The target is the HTH-type transcriptional regulator RpiR from Vibrionaceae, or possibly one domain of it. Its site is a stretch of helices and loops where lysines lie among nonpolar and small polar residues.

Target sequence: MDVNQVIPNIRMRMPSLTRTEQSIAENFLKPHFMQKSTSIKEVAERLGVSTALIVKVSKKLGFSGFKQLKDALNAHHHSDSYAPSEQLQPDDSCEQIVTKVLQNSINALTEILNFVDANMVSAAAEAIINARNIELYAAGGSNIICEDFQHKLLRFGIRASVPRDRHLMLMSASVLSEKDVVLVVSHSGQTVDLMDAVRLAKQSGATIISITNNFHAELSQLSDYPLYAPASPEPLLGKNGIARLVKLAMIDSLYATIASKIPDQAEENLEKTTKAVAILHR

The binder is a 92-residue miniprotein that meets this site with its second and third helices.

Starting sequence: ETVKELIEKSPNKELFEALVDLYNDYKEDLAEMKTEEEKEKVREQEIDNMLFHLKQLKEKGIDPLPILEALAKETGDEVMYEVLRQYKERLQ

Modelled complex:
Amino acid sequence: MDVNQVIPNIRMRMPSLTRTEQSIAENFLKPHFMQKSTSIKEVAERLGVSTALIVKVSKKLGFSGFKQLKDALNAHHHSDSYAPSEQLQPDDSCEQIVTKVLQNSINALTEILNFVDANMVSAAAEAIINARNIELYAAGGSNIICEDFQHKLLRFGIRASVPRDRHLMLMSASVLSEKDVVLVVSHSGQTVDLMDAVRLAKQSGATIISITNNFHAELSQLSDYPLYAPASPEPLLGKNGIARLVKLAMIDSLYATIASKIPDQAEENLEKTTKAVAILHR
Amino acid sequence: ETVKELIEKSPNKELFEALVDLYNDYKEDLAEMKTEEEKEKVREQEIDNMLFHLKQLKEKGIDPLPILEALAKETGDEVMYEVLRQYKERLQ
Repeated sequence: MDVNQVIPNIRMRMPSLTRTEQSIAENFLKPHFMQKSTSIKEVAERLGVSTALIVKVSKKLGFSGFKQLKDALNAHHHSDSYAPSEQLQPDDSCEQIVTKVLQNSINALTEILNFVDANMVSAAAEAIINARNIELYAAGGSNIICEDFQHKLLRFGIRASVPRDRHLMLMSASVLSEKDVVLVVSHSGQTVDLMDAVRLAKQSGATIISITNNFHAELSQLSDYPLYAPASPEPLLGKNGIARLVKLAMIDSLYATIASKIPDQAEENLEKTTKAVAILHR
Repeated sequence: ETVKELIEKSPNKELFEALVDLYNDYKEDLAEMKTEEEKEKVREQEIDNMLFHLKQLKEKGIDPLPILEALAKETGDEVMYEVLRQYKERLQ
């Protein structure tokens, strides 16, 4: 089996598996779940399943057994778990374009797993839950990410503000205090427009959470909870395409973490907001 | 009786086939090793894998002794005889 086709072939066979078998197969696909030296006993113990079930799943996924599946997955990872991003070329077919865009997106999301600090995400979630006011700052194309998060937070009954322009952002930052949280979403090269507001919010005592693809930036160093979402640029898609995807994934991680910390409030307000919108479908 | 015959007549075909799969995987691993130290680690891992699987069969009320004996006899492999010995001593 071609090393580059191991994951696609496994995913194509996923729908034929039972829910339990799918859960096992999803664990096989996780980076670093198992190494060449990992035994079937270790896998069985980690998953709480029988060795026979692991063998059965391996065969249903198109391998002769567990060793062949394990070796194929490890060969895929040794071909570099970050297969080099392939740039779009002027002569690419639609099939090549789709494949390159999707593969580059997968590579970017995989890279988050290497940089994500779950403790930092948890701390940022706590700050948002306990905040009096929540303000979401971005510039240009990153405003979409702030609006997405604002909508998600509202479903939990958490209100947040997205200032529409630089003047409103500065005015708002100047009246914050230690009870308030600012979340800043930034691309490299756009942080300059935001930094005056961020410095002012910090001076006012607000807690600063940031999502950026540059962990050496001044923004990250000013932040109480810097969240890194690194992504490689793609010339034809610009720096906003894949970088936006990665930031939305971080937002979803933060959103899910908030829900897990306040499950009763999240469930109650999801029901309330669903019922409120149902007025439109009467 | 042969391993194949025991599997074919068993209501637990998949569980017995897994024993054969563990053995085949071990033989492939062993063939890849370059030093006796590496080969010995592979043999020790196989014993652990086999005993773990045999324990699961025992917990289900399935007697693995006939198929384990047949597998040891058909392969002539010292590791399989050691698995058989430890099963009788520790799990039977």

All structures and effects on binding described here are computed, not measured. Each variant is made from, and compared with, the best design so far, called the template.

## Variant 1

Problem: Binder D21 touches target V55 and forms a salt bridge with target K59. Binder F52 rests against target K41, A44, E45 and T51. What does D21K/F52W do?

Solution: It is predicted to diminish binding greatly, and no reliable complex emerges. Lysine may repel target K59, and tryptophan may be too bulky.

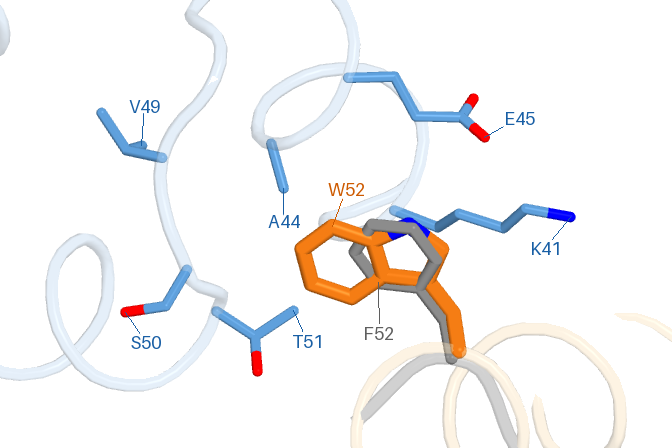
F52W overlaid on the template's pose near target K41, A44, E45 and T51, with the old side chain gray, the new orange and target residues blue. Here and below, any dashes link polar atoms that lie close in one sampled model; the text follows the consensus of the predictions, so the two can differ.

## Variant 2

Problem: Binder E32 forms salt bridges with target K36 and K67 but lies near target D71, another acid. Binder D48 grazes target K41. How does E32R/D48E fare?

Solution: The calculation strongly disfavors it and cannot place the binder reliably. Reversing a charge beside two lysines plausibly outweighs any relief near target D71.

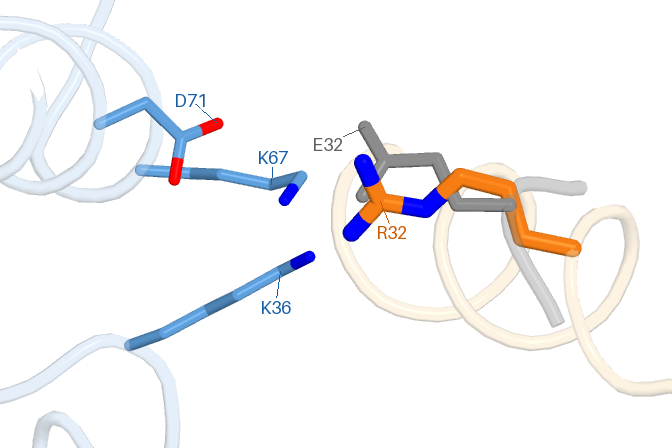
E32R with target K36, K67 and D71.

## Variant 3

Problem: E32W/Q56L replaces the same lysine-paired glutamate along with binder Q56, which touches target S50 and hydrogen-bonds to target T51. What follows?

Solution: The variant is far inferior by the score, with no dependable pose. Neither new side chain can reproduce the old polar bonds, which may explain the decline.

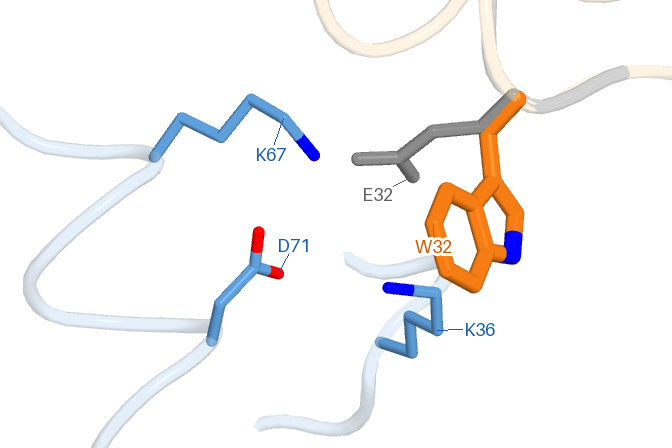
E32W overlaid on the template's pose, with target K36, K67 and D71.

## Variant 4

Problem: Binder L22, in helix 2, leans on target I40, while binder D48, in helix 3, skims target K41. What about L22M/D48E?

Solution: It is disfavored by the calculation. Both positions keep their contacts and binder A18 gains one with target V55, but binder N49 loses its hydrogen bond to the target K41 backbone. A small shift in seating may be responsible.

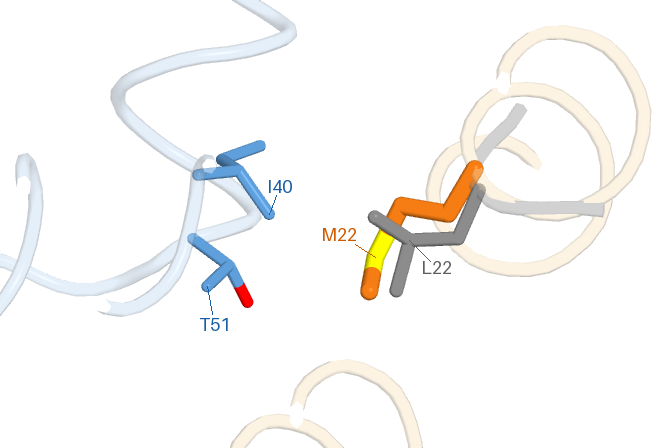
L22M with target I40 and T51.

## Variant 5

Problem: D21T/M33A changes the binder aspartate beside target V55 and K59, plus a loop methionine with no lasting target contact. What is the effect?

Solution: It is predicted to boost binding and becomes the template. Binder T21 lies against both target residues, trading the salt bridge for a hydrogen bond, and binder A18 reaches target V55. Threonine's methyl and hydroxyl may suit this partly nonpolar spot, though M33A could also contribute.

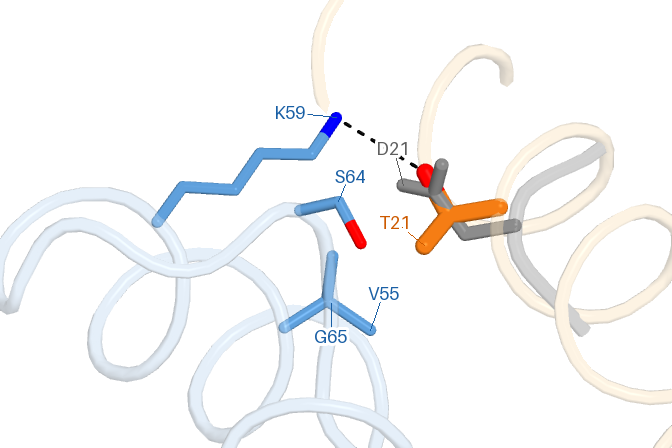
D21T with target V55 and K59.

## Variant 6

Problem: Binder T21 now meets target V55 and K59, and binder Q45, in helix 3, touches target S39. How does T21E/Q45D compare?

Solution: By the score, it is much inferior. Binder E21 restores the salt bridge, but binder D45 only brushes target S37, and binder H53 loses contact with target A52. The charge pair apparently cannot offset looser packing along helix 3.

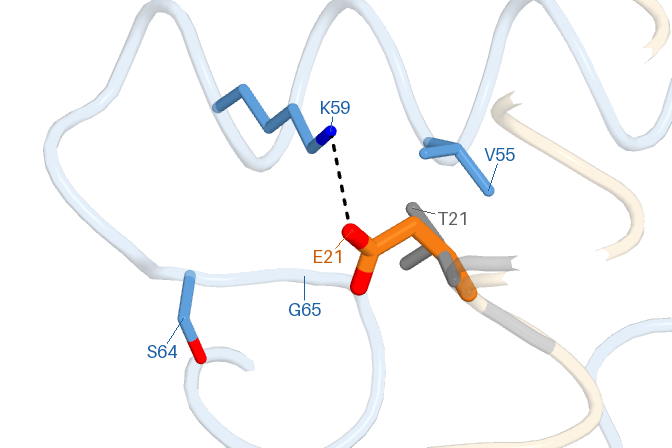
T21E with target V55 and K59.

## Variant 7

Problem: Binder Q45 and N49, a helical turn apart, lie against target S39 and I40, respectively. What does Q45S/N49G do?

Solution: Binding is predicted to diminish sharply. The serine scarcely reaches target S39, and the glycine makes no stable contact. Both are probably too short, and glycine may also loosen the helix.

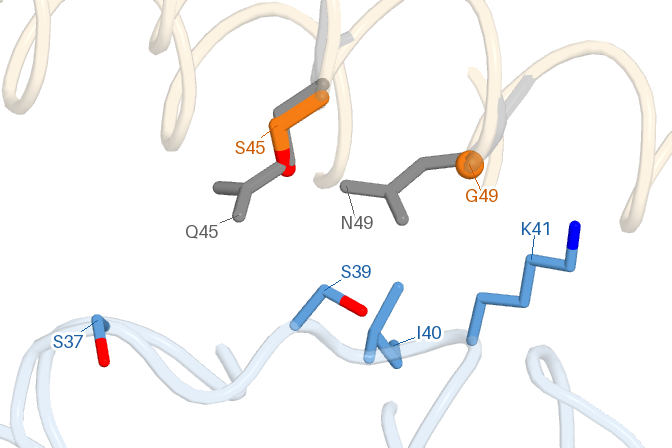
Q45S/N49G with target S37, S39, I40 and K41.

## Variant 8

Problem: Binder T21 contacts target V55 and K59, and binder L22 meets target I40. Binder H53 hydrogen-bonds to target T51 and touches target A52. How does T21W/L22V/H53Y fare?

Solution: It is heavily disfavored by the calculation. Tryptophan extends to target S64 and G65, valine only grazes target T51, and tyrosine rests on target T51 and A52. The added bulk seemingly cannot replace two hydrogen bonds and the leucine's contact.

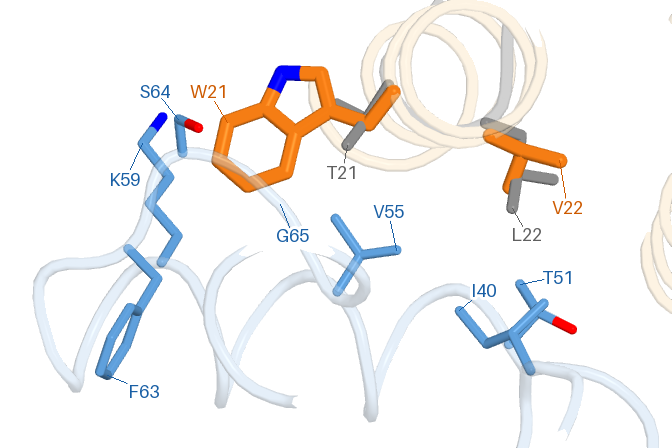
T21W/L22V with target I40, T51, V55, K59, S64 and G65.

## Variant 9

Problem: Binder D25 and E28 touch target K67, and the aspartate hydrogen-bonds to the backbone of target F66 and K67. Binder F52 covers the patch around target A44. What comes of D25I/E28K/F52L?

Solution: The result is far inferior by the score, and its placement is uncertain. Likely costs include isoleucine's inability to accept hydrogen bonds, lysine facing lysine, and the missing aromatic ring.

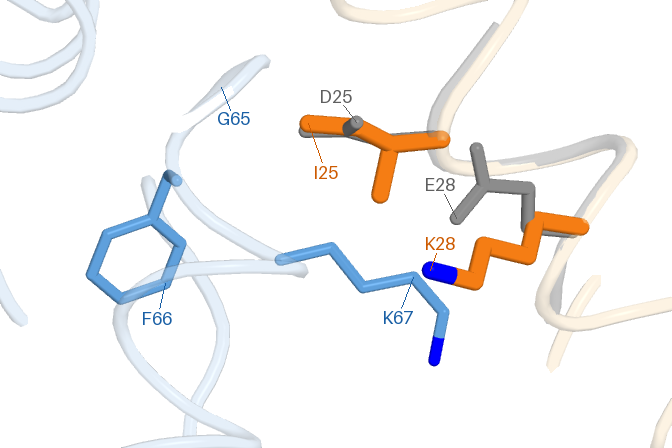
D25I/E28K overlaid on the template's pose, with target G65, F66 and K67.

## Variant 10

Problem: Binder A18 sits against target A52 and V55, and binder N49 against target I40. What does A18W/N49Q do?

Solution: It is predicted to diminish binding severely, leaving no trustworthy pose. Tryptophan may not fit where alanine does, although the longer glutamine could also interfere.

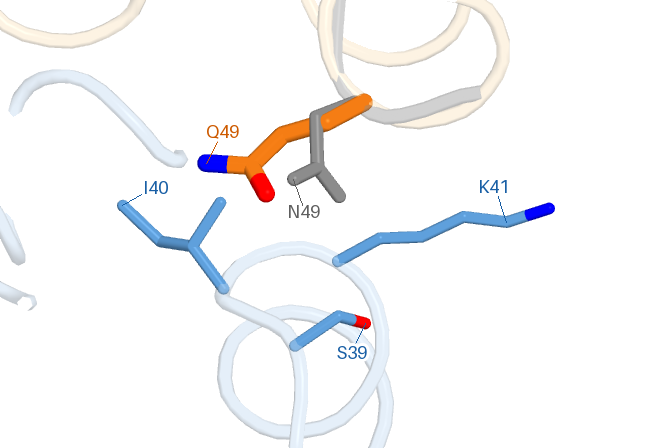
N49Q overlaid on the template's pose, with target S39, I40 and K41.

## Variant 11

Problem: Binder L15 lightly brushes target A52, while binder Q56 touches target S50 and hydrogen-bonds to target T51. How does L15N/Q56I compare?

Solution: It is about level by the score, so the template stays. Asparagine still brushes target A52, and isoleucine keeps the target S50 contact without the hydrogen bonds. Those bonds seem dispensable, hinting that E32W is the costlier edit in variant 3.

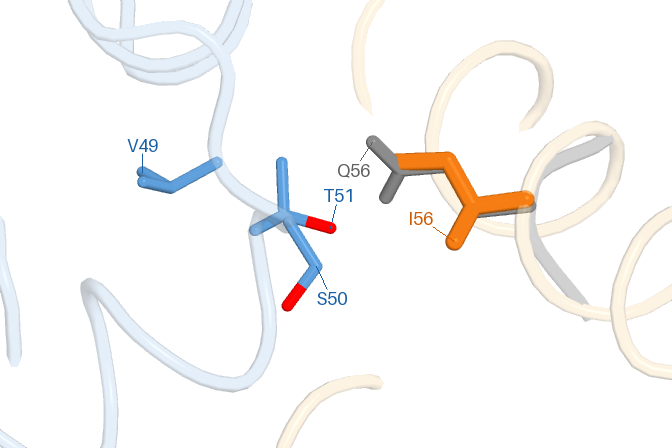
Q56I with target V49, S50 and T51.

## Variant 12

Problem: Binder E28 lies along target K67, and binder F52 meets target K41, A44, E45 and T51. What about E28R/F52Y?

Solution: The calculation disfavors it by a wide margin and finds no convincing complex. Arginine may repel target K67, or tyrosine's hydroxyl may lack room.

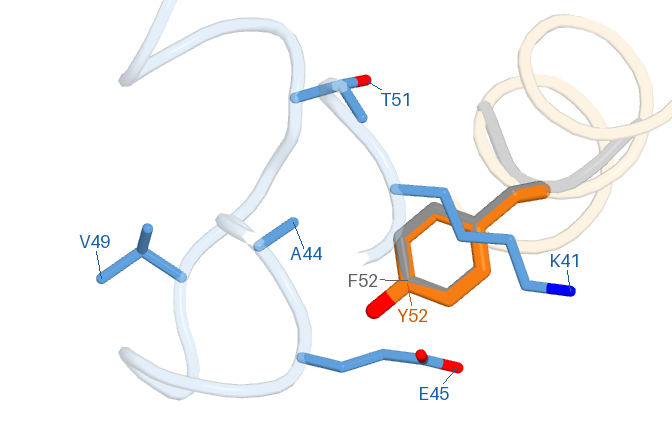
F52Y overlaid on the template's pose, with target K41, A44, E45 and T51.

## Variant 13

Problem: Along helix 2, binder E14 pairs with target K56, binder A18 touches target A52 and V55, and binder D25 bonds to the target backbone at F66 and K67. What follows from E14D/A18M/D25K?

Solution: Predicted binding is greatly diminished, and the pose is unresolved. A shorter acid, a bulkier neighbor for target A52 and a positive charge beside target K67 could each contribute.

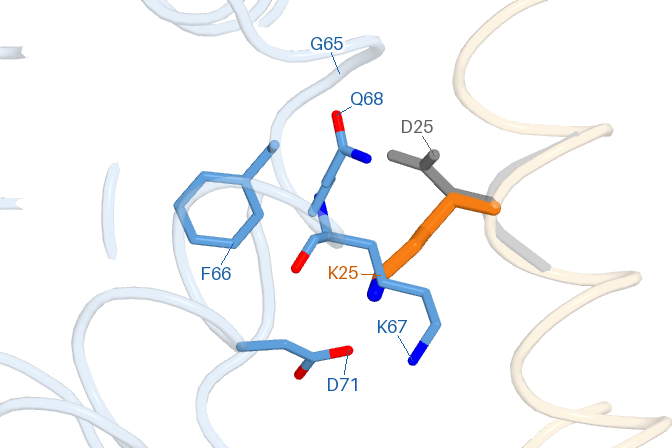
D25K overlaid on the template's pose, with target G65, F66 and K67.

## Variant 14

Problem: Binder L22 touches target I40, binder E28 touches target K67, and binder E46, in helix 3, has no regular target partner. How does L22I/E28D/E46Q fare?

Solution: It is favored by the calculation and becomes the template. Isoleucine lightly contacts target I40, T51 and V55, aspartate stays against target K67, and glutamine still lacks a partner. These contacts do not clearly explain the gain or single out an edit.

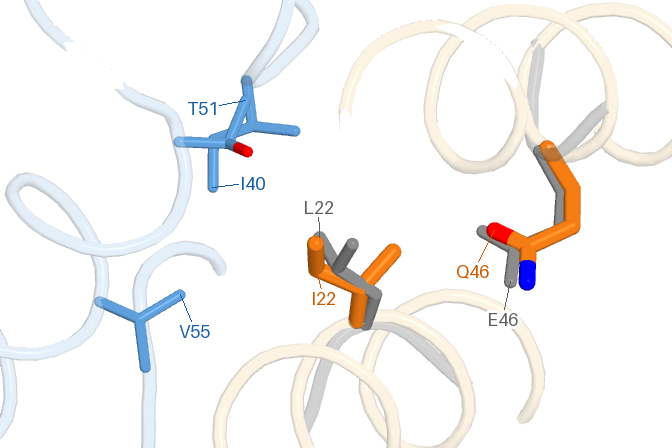
L22I/E46Q, with the old binder overlaid on the new pose, and target I40, T51 and V55.

## What the target wants

The best design carries D21T/L22I/E28D/M33A/E46Q and is far superior to the start by the score.

Final sequence: ETVKELIEKSPNKELFEALVTIYNDYKDDLAEAKTEEEKEKVREQQIDNMLFHLKQLKEKGIDPLPILEALAKETGDEVMYEVLRQYKERLQ

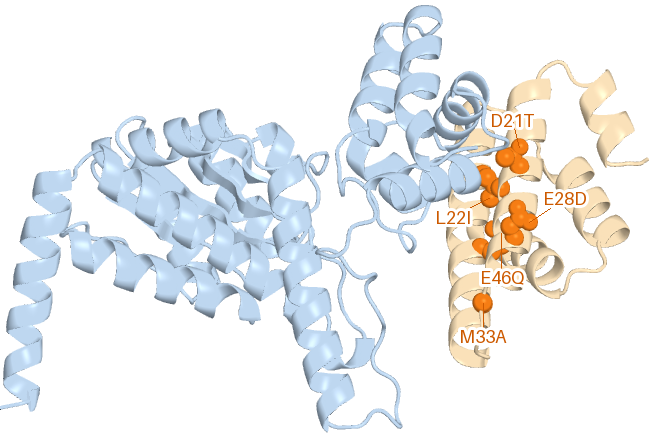
The final complex, with the target pale blue, the binder pale orange and side chains that differ from the start as orange spheres.

Every variant combines edits, so preferences at single positions are inferences. On binder helix 2, the predictions favor acids facing lysines: E14 for target K56, and D25, D28, D29 and E32 around target K67. Binder D25 also bonds to the target backbone, and binder E32 reaches target K36. Near target V55, they favor compact A18 and T21 in the binder, with isoleucine or leucine at 22.

On binder helix 3, they favor keeping the amides Q45 and N49, which in the final model hydrogen-bond to the target backbone at S37 and K41. They also favor binder F52 against the patch around target A44, and binder H53 bonding to target T51. Binder position 56 appears to accept glutamine or isoleucine.

The predictions argue against positive charges at binder positions 21, 25, 28 and 32, bulky residues at 18 and 21, shorter ones at 45 and 49, and tryptophan, tyrosine or leucine at 52.